Student: The target is a peroxiredoxin family protein from Flammeovirga.

Target sequence: MNNPLSNIELRDKDGILYKLSLLKEESFSLILLNSVSSLRDISHLDLLAKHFEELKSNKTSPIVIVSQPESHLGKFLKKNKYSFPILSDPSSRISKILDCHIKKLKTSQRATIIFEEKYKERDRFIFMSTPQKHLDFLLNN

Starting minibinder: MRTPEEERKYRKYMRLFRKYLAVMKRMMRTGKATKDEALVAMYRLSEAASEVEPYIPPEALERLDRFYQRFVKRVYRRLFN

In silico complex, binder last:
């Protein structure tokens, strides 16, 4: 009965621990990014922030998982800019669990995945570019 | 008004774009792909598409998006569930 996500603990840019077990009874979305270093990545985060209240009311509150170390997140993200968790997953544990990791290229897909309670996946959207399409996917579910 | 460097980059990514589009079309037609092959093709096609996006008509980008999502549903999801 244990979903592998429930055993995952990740830290944000400030080292604050976030336990995915806290999402067991929640509907939420995971946004999987390889980095926060590009304008495309920042645009993606800014779009989520702009529409955060709508996403929250739709029960798809975002949790962003970035395959980079905590120190890198701190370098490129402004403190307290985003109302949602942005978590460091440098070994890409989440992407591997969710079949989004590309072993041969040592990188992962950009993905948005919607979960209902008890980590029940509703749907997923995978596209390397165009953050607006990822947002549209969330807003239209 | 592309510079010579920009033209080389465009030609490179257009070649890669066409290559991986053809690969993905074949995977959809035959139903034959490994998990790694599908993930690589998805990544490489979208990478190339993002590099040539400014030079592609908007309607062509919409057709590409529809194709890509069809691939996700018919190939990717079948391989991973």
């Amino acid at each position: 009965m244990n979903n592998p996500l429930s055993n995952i603990e990740l830290r944000d840019k400030d080292g604050i621990l976030y336990k995915l077990s806290l999402l067991k009874e929640e509907s939420f979305s995971l946004i999987l990014l390889n980095s926060v270093s590009s304008l495309r990545d920042i645009s993606h985060l800014d779009l989520l922030a702009k529409h955060f209240e709508e996403l929250k009311s739709n029960k798809t509150s975002p949790i962003v998982i970035v395959s980079q170390p905590e120190s890198h997140l701190g370098k490129f993200l402004k403190k307290n800019k985003y109302s949602f968790p942005i978590l460091s997953d440098p070994s890409s544990r989440i992407s591997k669990i969710l079949d989004c990791h590309i072993k041969k290229l040592k990188t992962s897909q950009r993905a948005t995945i919607i979960f209902e309670e008890k980590y029940k996946e509703r749907d997923r959207f995978i596209f390397m570019s165009t953050p607006q399409k990822h947002l549209d996917f969330l807003l239209n579910n | 008004m592309r510079t010579p460097e920009e033209e080389r980059k465009y030609r490179k990514y257009m070649r890669l774009f066409r290559k991986y589009l053809a690969v993905m079309k074949r995977m959809m037609r035959t139903g034959k792909a490994t998990k790694d092959e599908a993930l690589v093709a998805m990544y490489r096609l979208s990478e190339a598409a993002s590099e040539v996006e400014p030079y592609i008509p908007p309607e062509a980008l919409e057709r590409l998006d529809r194709f890509y999502q069809r691939f996700v549903k018919r190939v990717y999801r079948r391989l991973f569930n």

Tutor: Every structure and every effect on binding described here is computed rather than measured.

Student: Could Y43T/S46M strengthen the binder's hold on the target?

Tutor: No, predicted binding falls below that of the starting design, our reference. In the reference, the binder's second helix rests Tyr43 against target Ile102, Leu105, Thr107 and Met128, and Ser46 against Met128. Threonine probably cannot span that largely nonpolar patch, but the candidate has no reliable placement on the target, so its contacts are unknown.

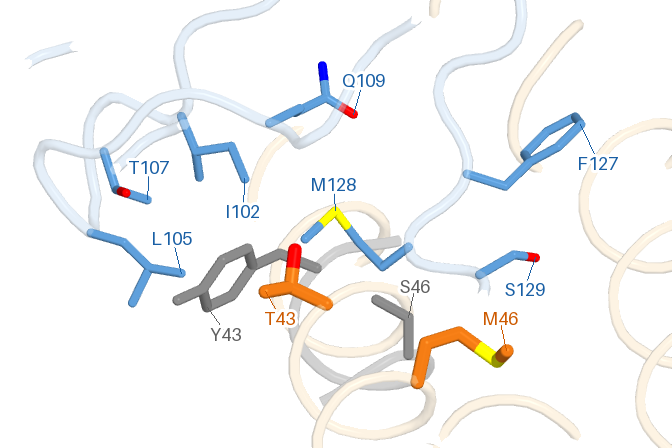
Y43T/S46M near target Ile102, Leu105, Thr107 and Met128, with old side chains gray, new ones orange and target residues blue. These views use one predicted model apiece and draw its polar contacts as dashes; the text counts only contacts that most of the models share.

Student: What does Y43D/Y68F do to affinity?

Tutor: It reduces predicted affinity. Aspartate puts a charge where the binder's Tyr43 ring meets nonpolar side chains, which is usually costly. On the third helix, Tyr68 lies against target Phe127, and phenylalanine removes only its hydroxyl. The first replacement looks harsher, though no dependable complex emerges to check that.

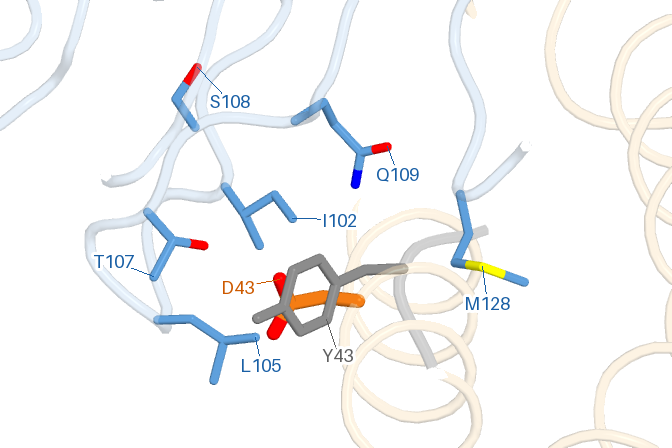
Y43D with target Ile102, Leu105, Thr107 and Met128.

Student: If R44Q/E62L were made, would binding suffer?

Tutor: Yes, it is expected to suffer. Binder Arg44 leans on target Leu105, and binder Glu62 forms a salt bridge with target Lys133. Glutamine is shorter than arginine, and leucine cannot pair with a charge. Either might matter, since the candidate's position is too uncertain to read.

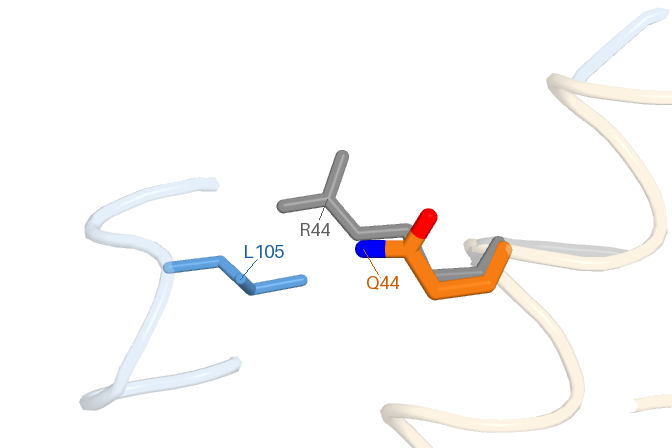
R44Q beside target Leu105.

Student: Does Y43N/R44K retain, exceed or fall short of the reference's binding?

Tutor: It falls short in the prediction, without settling into a clear binding mode. Lysine keeps a long, positive side chain where Arg44 meets target Leu105, whereas asparagine offers much less surface than the Tyr43 ring. I suspect the missing ring.

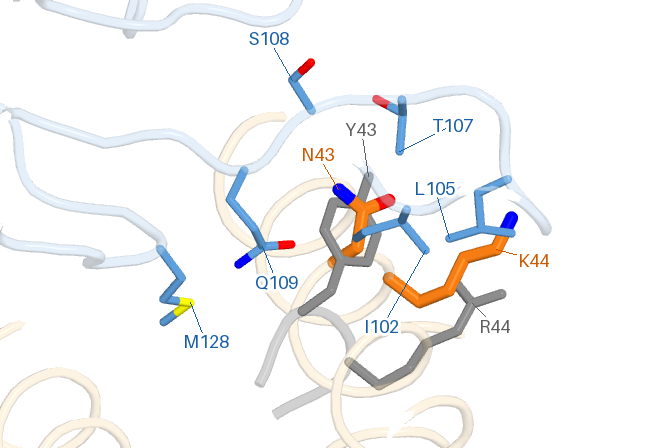
Y43N/R44K near target Ile102, Leu105, Thr107 and Met128.

Student: Could D36Y/S50D boost binding?

Tutor: No, it is predicted to reduce binding. On the binder's second helix, Asp36 has no lasting target contact and Ser50 only grazes target Arg40 and Ser129. An aspartate could in principle pair with that arginine, but no trustworthy arrangement appears, and the old contacts do not explain the loss.

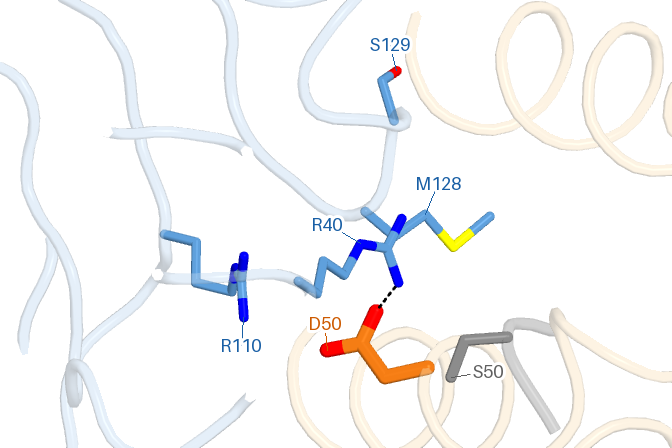
S50D near target Arg40 and Ser129.

Student: How does S46W/Y68V affect affinity?

Tutor: Computed affinity drops. Tryptophan may crowd the spot where the binder's small Ser46 meets target Met128, while valine removes the ring that Tyr68 lays against target Phe127. Both explanations are guesses, because the candidate cannot be placed with confidence.

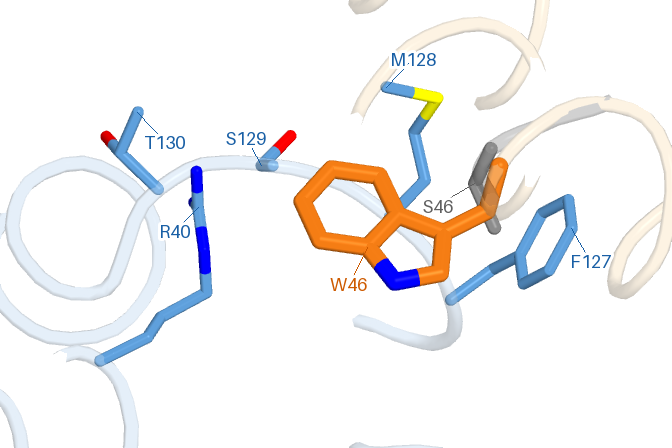
S46W near target Phe127, Met128 and Ser129.

Student: Would binding suffer with Y43N/R77D?

Tutor: Yes, predicted binding weakens, and the docking is again uncertain. Besides losing the Tyr43 ring, the binder reverses the charge of Arg77, which forms a salt bridge with target Asp123 and a hydrogen bond to the backbone of target Arg124. An aspartate there could repel Asp123.

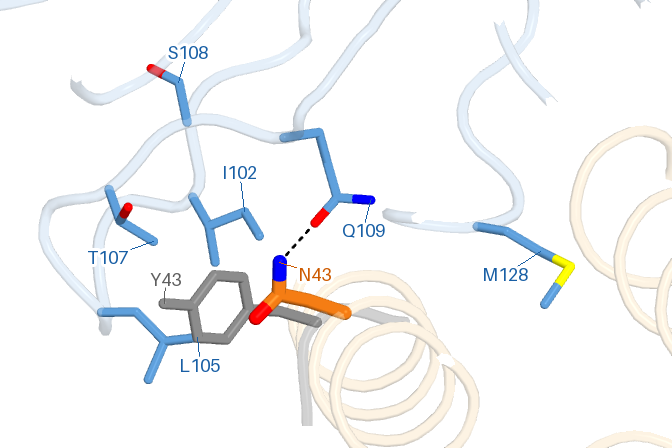
Y43N with target Ile102, Leu105, Thr107 and Met128.

Student: Where does S50I/Y76W stand against the reference?

Tutor: It falls short in computed binding. Binder Tyr76, on the third helix, rests on target Arg124 and Ile126 and forms hydrogen bonds with Arg124 and the Asp99 backbone. Tryptophan is larger and lacks the hydroxyl, while isoleucine at binder position 50 brings grease near target Arg40. With no credible complex, neither can be singled out.

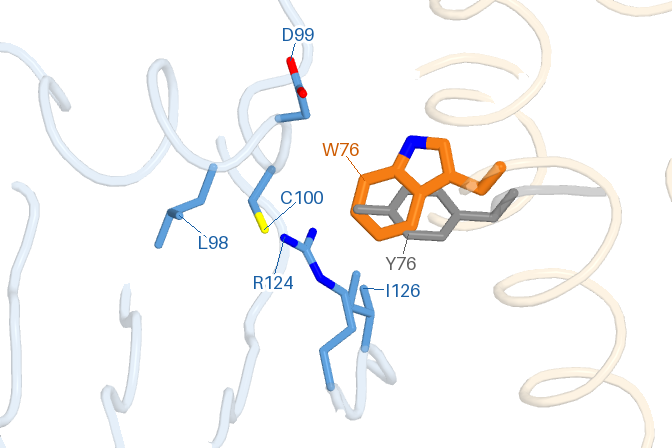
Y76W among target Asp99, Arg124 and Ile126.

Student: Could D36E/L79E improve binding?

Tutor: Yes, predicted binding rises sharply, and this candidate becomes the reference. Where binder Asp36 has no stable contact, Glu36 lies against target Lys104 and hydrogen-bonds to the backbone of Lys103 and Lys104. Its extra carbon plausibly supplies the reach. Binder position 79, in a loop, makes no lasting contact either way, though it could contribute indirectly.

Elsewhere, binder Lys35 gains a salt bridge to target Asp99, Val72 meets target Ile126, and Tyr76 settles against Asp99. The gain comes despite losing the hydrogen bond from Tyr76 to target Arg124 and the salt bridge from Arg77 to target Asp123.

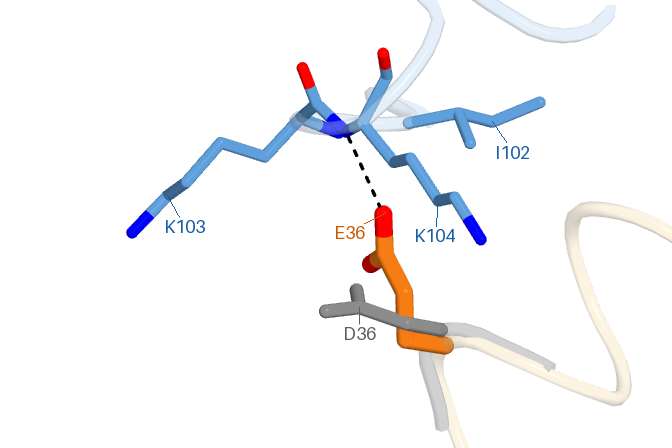
D36E beside target Ile102, Lys103 and Lys104.

Student: What does E37D/L39F do to affinity?

Tutor: It raises predicted affinity, so both replacements carry forward into the new reference. On the binder's second helix, Asp37 forms a salt bridge with target Lys104 that the longer Glu37 does not. Phe39 keeps the backbone hydrogen bond that Leu39 makes to target Gln109 and spreads its ring along the target loop from Asp99 to Ile102. Binder Tyr43 and Ser50 also gain hydrogen bonds to target Asn34 and Arg40, respectively. Either replacement could be helping.

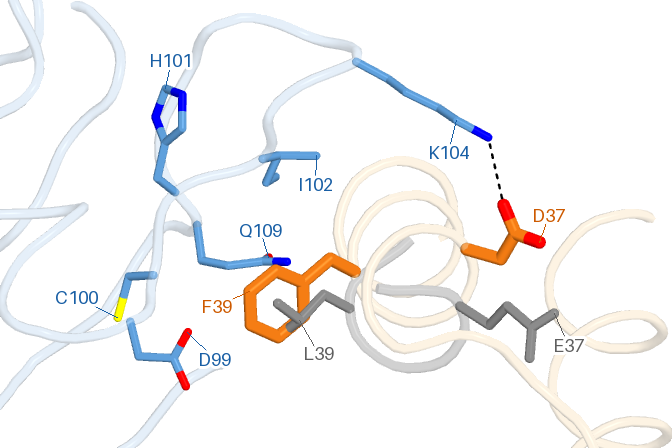
E37D/L39F with target Asp99, Cys100, His101, Ile102, Lys104 and Gln109.

Student: If E36Y/D37E were made, would binding suffer?

Tutor: Yes, heavily, by prediction. Binder Tyr36 still touches target Lys104 but loses the hydrogen bonds Glu36 makes to the Lys103 and Lys104 backbone. Glu37 gives up the salt bridge to Lys104, and binder Val40 slips off that lysine too. This site seems sensitive to where each acidic group sits, as well as to charge.

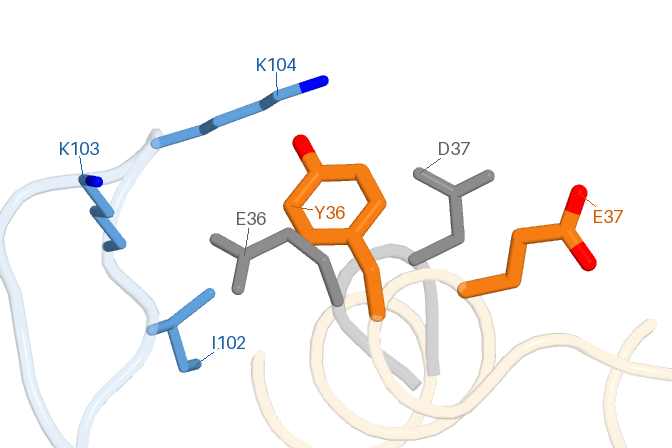
E36Y/D37E beside target Ile102, Lys103 and Lys104.

Student: Does R44H/K73D retain, exceed or fall short of the reference's binding?

Tutor: It roughly retains predicted binding, so the reference stays. Binder His44 only brushes target Leu105, which Arg44 rests on, and position 73 has no regular contact before or after. Binder Ser46 gains target Phe127, while Ala49 and Leu64 lose target Met128. Close packing at position 44 appears dispensable here.

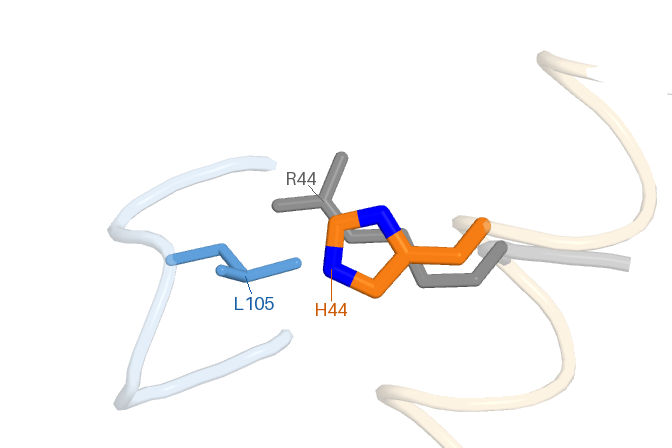
R44H beside target Leu105.

Student: Could F39H/L45F boost binding?

Tutor: Yes, it is expected to boost binding, and this candidate becomes the reference. Binder His39 covers less of the target loop than Phe39, but keeps the Ile102 contact and the backbone bond to Gln109. It adds hydrogen bonds to target Gln109 and the Asp99 backbone, suggesting that a ring with polar nitrogens suits this spot. Binder Leu45 only skims target Met128, and Phe45 makes no lasting contact, although an indirect effect remains possible.

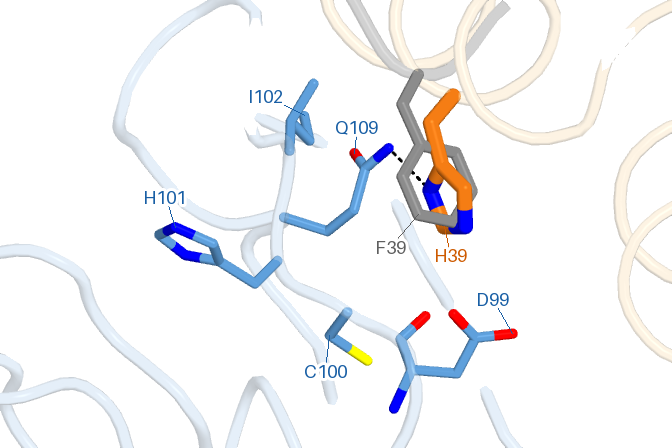
F39H with target Asp99, Ile102 and Gln109.

Student: What happens to affinity with V40G/S46Q?

Tutor: Predicted affinity falls steeply. Binder Val40 sits against target Lys104 and Leu105, whereas glycine hardly reaches the target and tends to loosen helices. Binder Gln46 still touches target Phe127 and Met128, but trades the hydrogen bond from Ser46 to the Met128 backbone for one to target Gln109. His39 loses the two bonds it has just gained. New polar contacts elsewhere apparently cannot compensate.

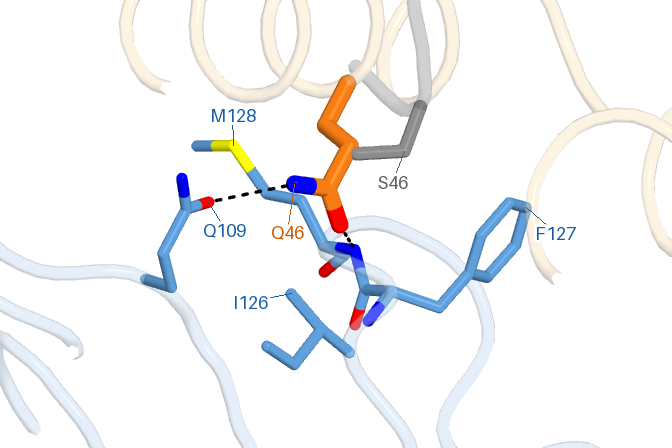
S46Q among target Gln109, Phe127 and Met128.

Student: Would A49E/E51Q hurt binding?

Tutor: No, it is expected to hold about steady, and the reference is unchanged. Binder Glu49 presses on target Phe127, which Ala49 only grazes, and pairs with target Lys133 as binder Glu53 lets go of it. Gln51 loses the salt bridge from Glu51 to target Arg40, but binder Glu47 takes it over. These charges seem simply to exchange partners.

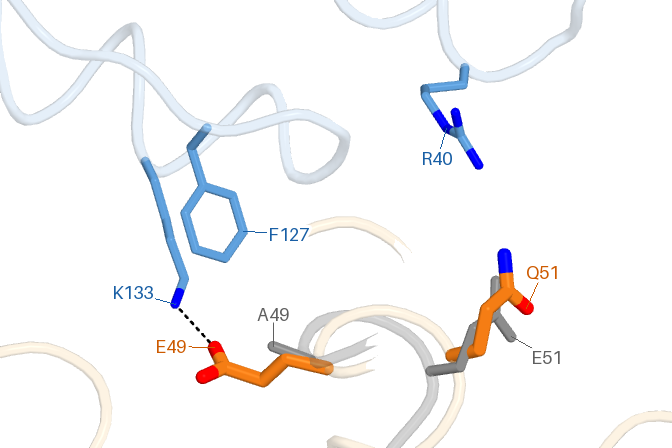
A49E/E51Q near target Arg40, Phe127 and Lys133.

Student: How does K35R/H39Y compare with the reference?

Tutor: It falls short in modelled binding. Binder Arg35 keeps the salt bridge to target Asp99 but loses the packing Lys35 makes there. Tyr39 still touches target Ile102, yet bonds to the Asp99 side chain instead of its backbone and keeps only the backbone bond to Gln109. The larger ring may fit this polar site less well than histidine, though the arginine could share the blame.

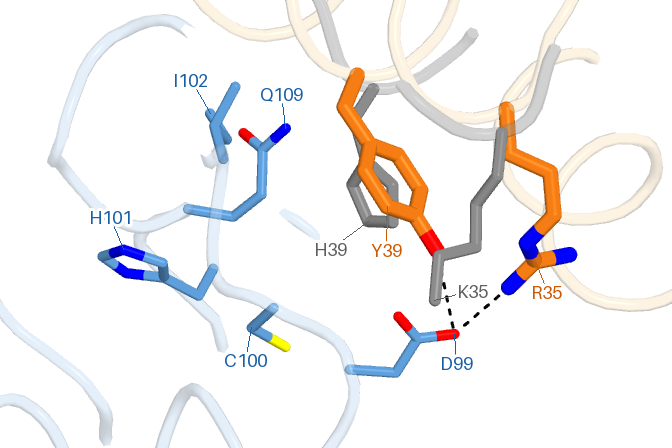
K35R/H39Y with target Asp99, Ile102 and Gln109.

Student: Could D37A/Y76F strengthen binding?

Tutor: No, it is predicted to weaken binding. Binder Ala37 cannot form the salt bridge to target Lys104. Phe76 still rests on target Asp99, Arg124 and Ile126, but without the hydroxyl it loses the hydrogen bond to the Asp99 backbone. Binder Glu36 also loses its bond to the target Lys103 backbone. The missing polar links plausibly explain the drop.

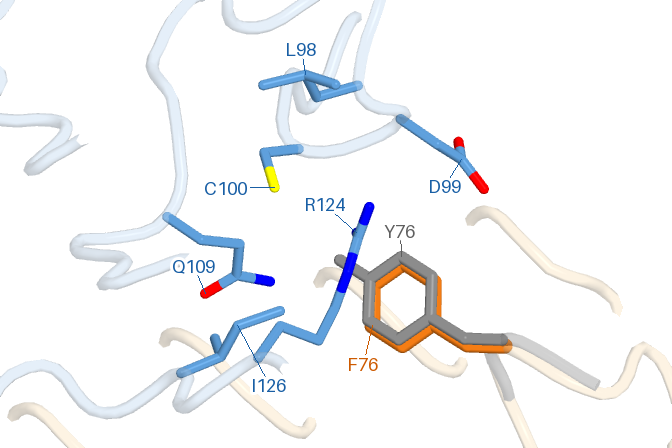
Y76F among target Asp99, Arg124 and Ile126.

Student: Which design is best overall?

Tutor: The one carrying D36E/E37D/L39H/L45F/L79E, with a confidently modelled interface and far stronger predicted binding than the start.

Final sequence: MRTPEEERKYRKYMRLFRKYLAVMKRMMRTGKATKEDAHVAMYRFSEAASEVEPYIPPEALERLDRFYQRFVKRVYRREFN

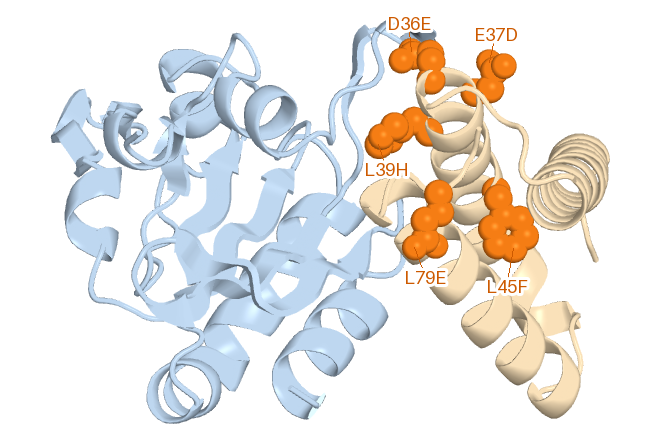
The final complex, with the target pale blue, the binder pale orange and side chains that differ from the start as orange spheres.

Student: What does this target want from a binder?

Tutor: The predictions favor a largely nonpolar center held by precisely placed polar groups. In the center, binder Val40 and Tyr43 cover the target's surface from Ile102 to Thr107, and Tyr43 also reaches Met128, beside a small Ser46. Binder Met42, Tyr68 and Val72 lie against target Ile126 or Phe127.

Around it, they favor glutamate at binder position 36 for the target's Lys103 and Lys104 backbone, aspartate at 37 for Lys104, lysine at 35 for Asp99, histidine at 39 for Asp99 and Gln109, and tyrosine at 76 for the Asp99 backbone. Positions 44, 49, 51 and 73 look more tolerant.

They disfavor small replacements at 43, larger ones at 46, glycine at 40, tyrosine at 36 or 39, and losing the acid at 37 or the hydroxyl at 76. Every candidate pairs two replacements, so each of these preferences for a single position remains an inference.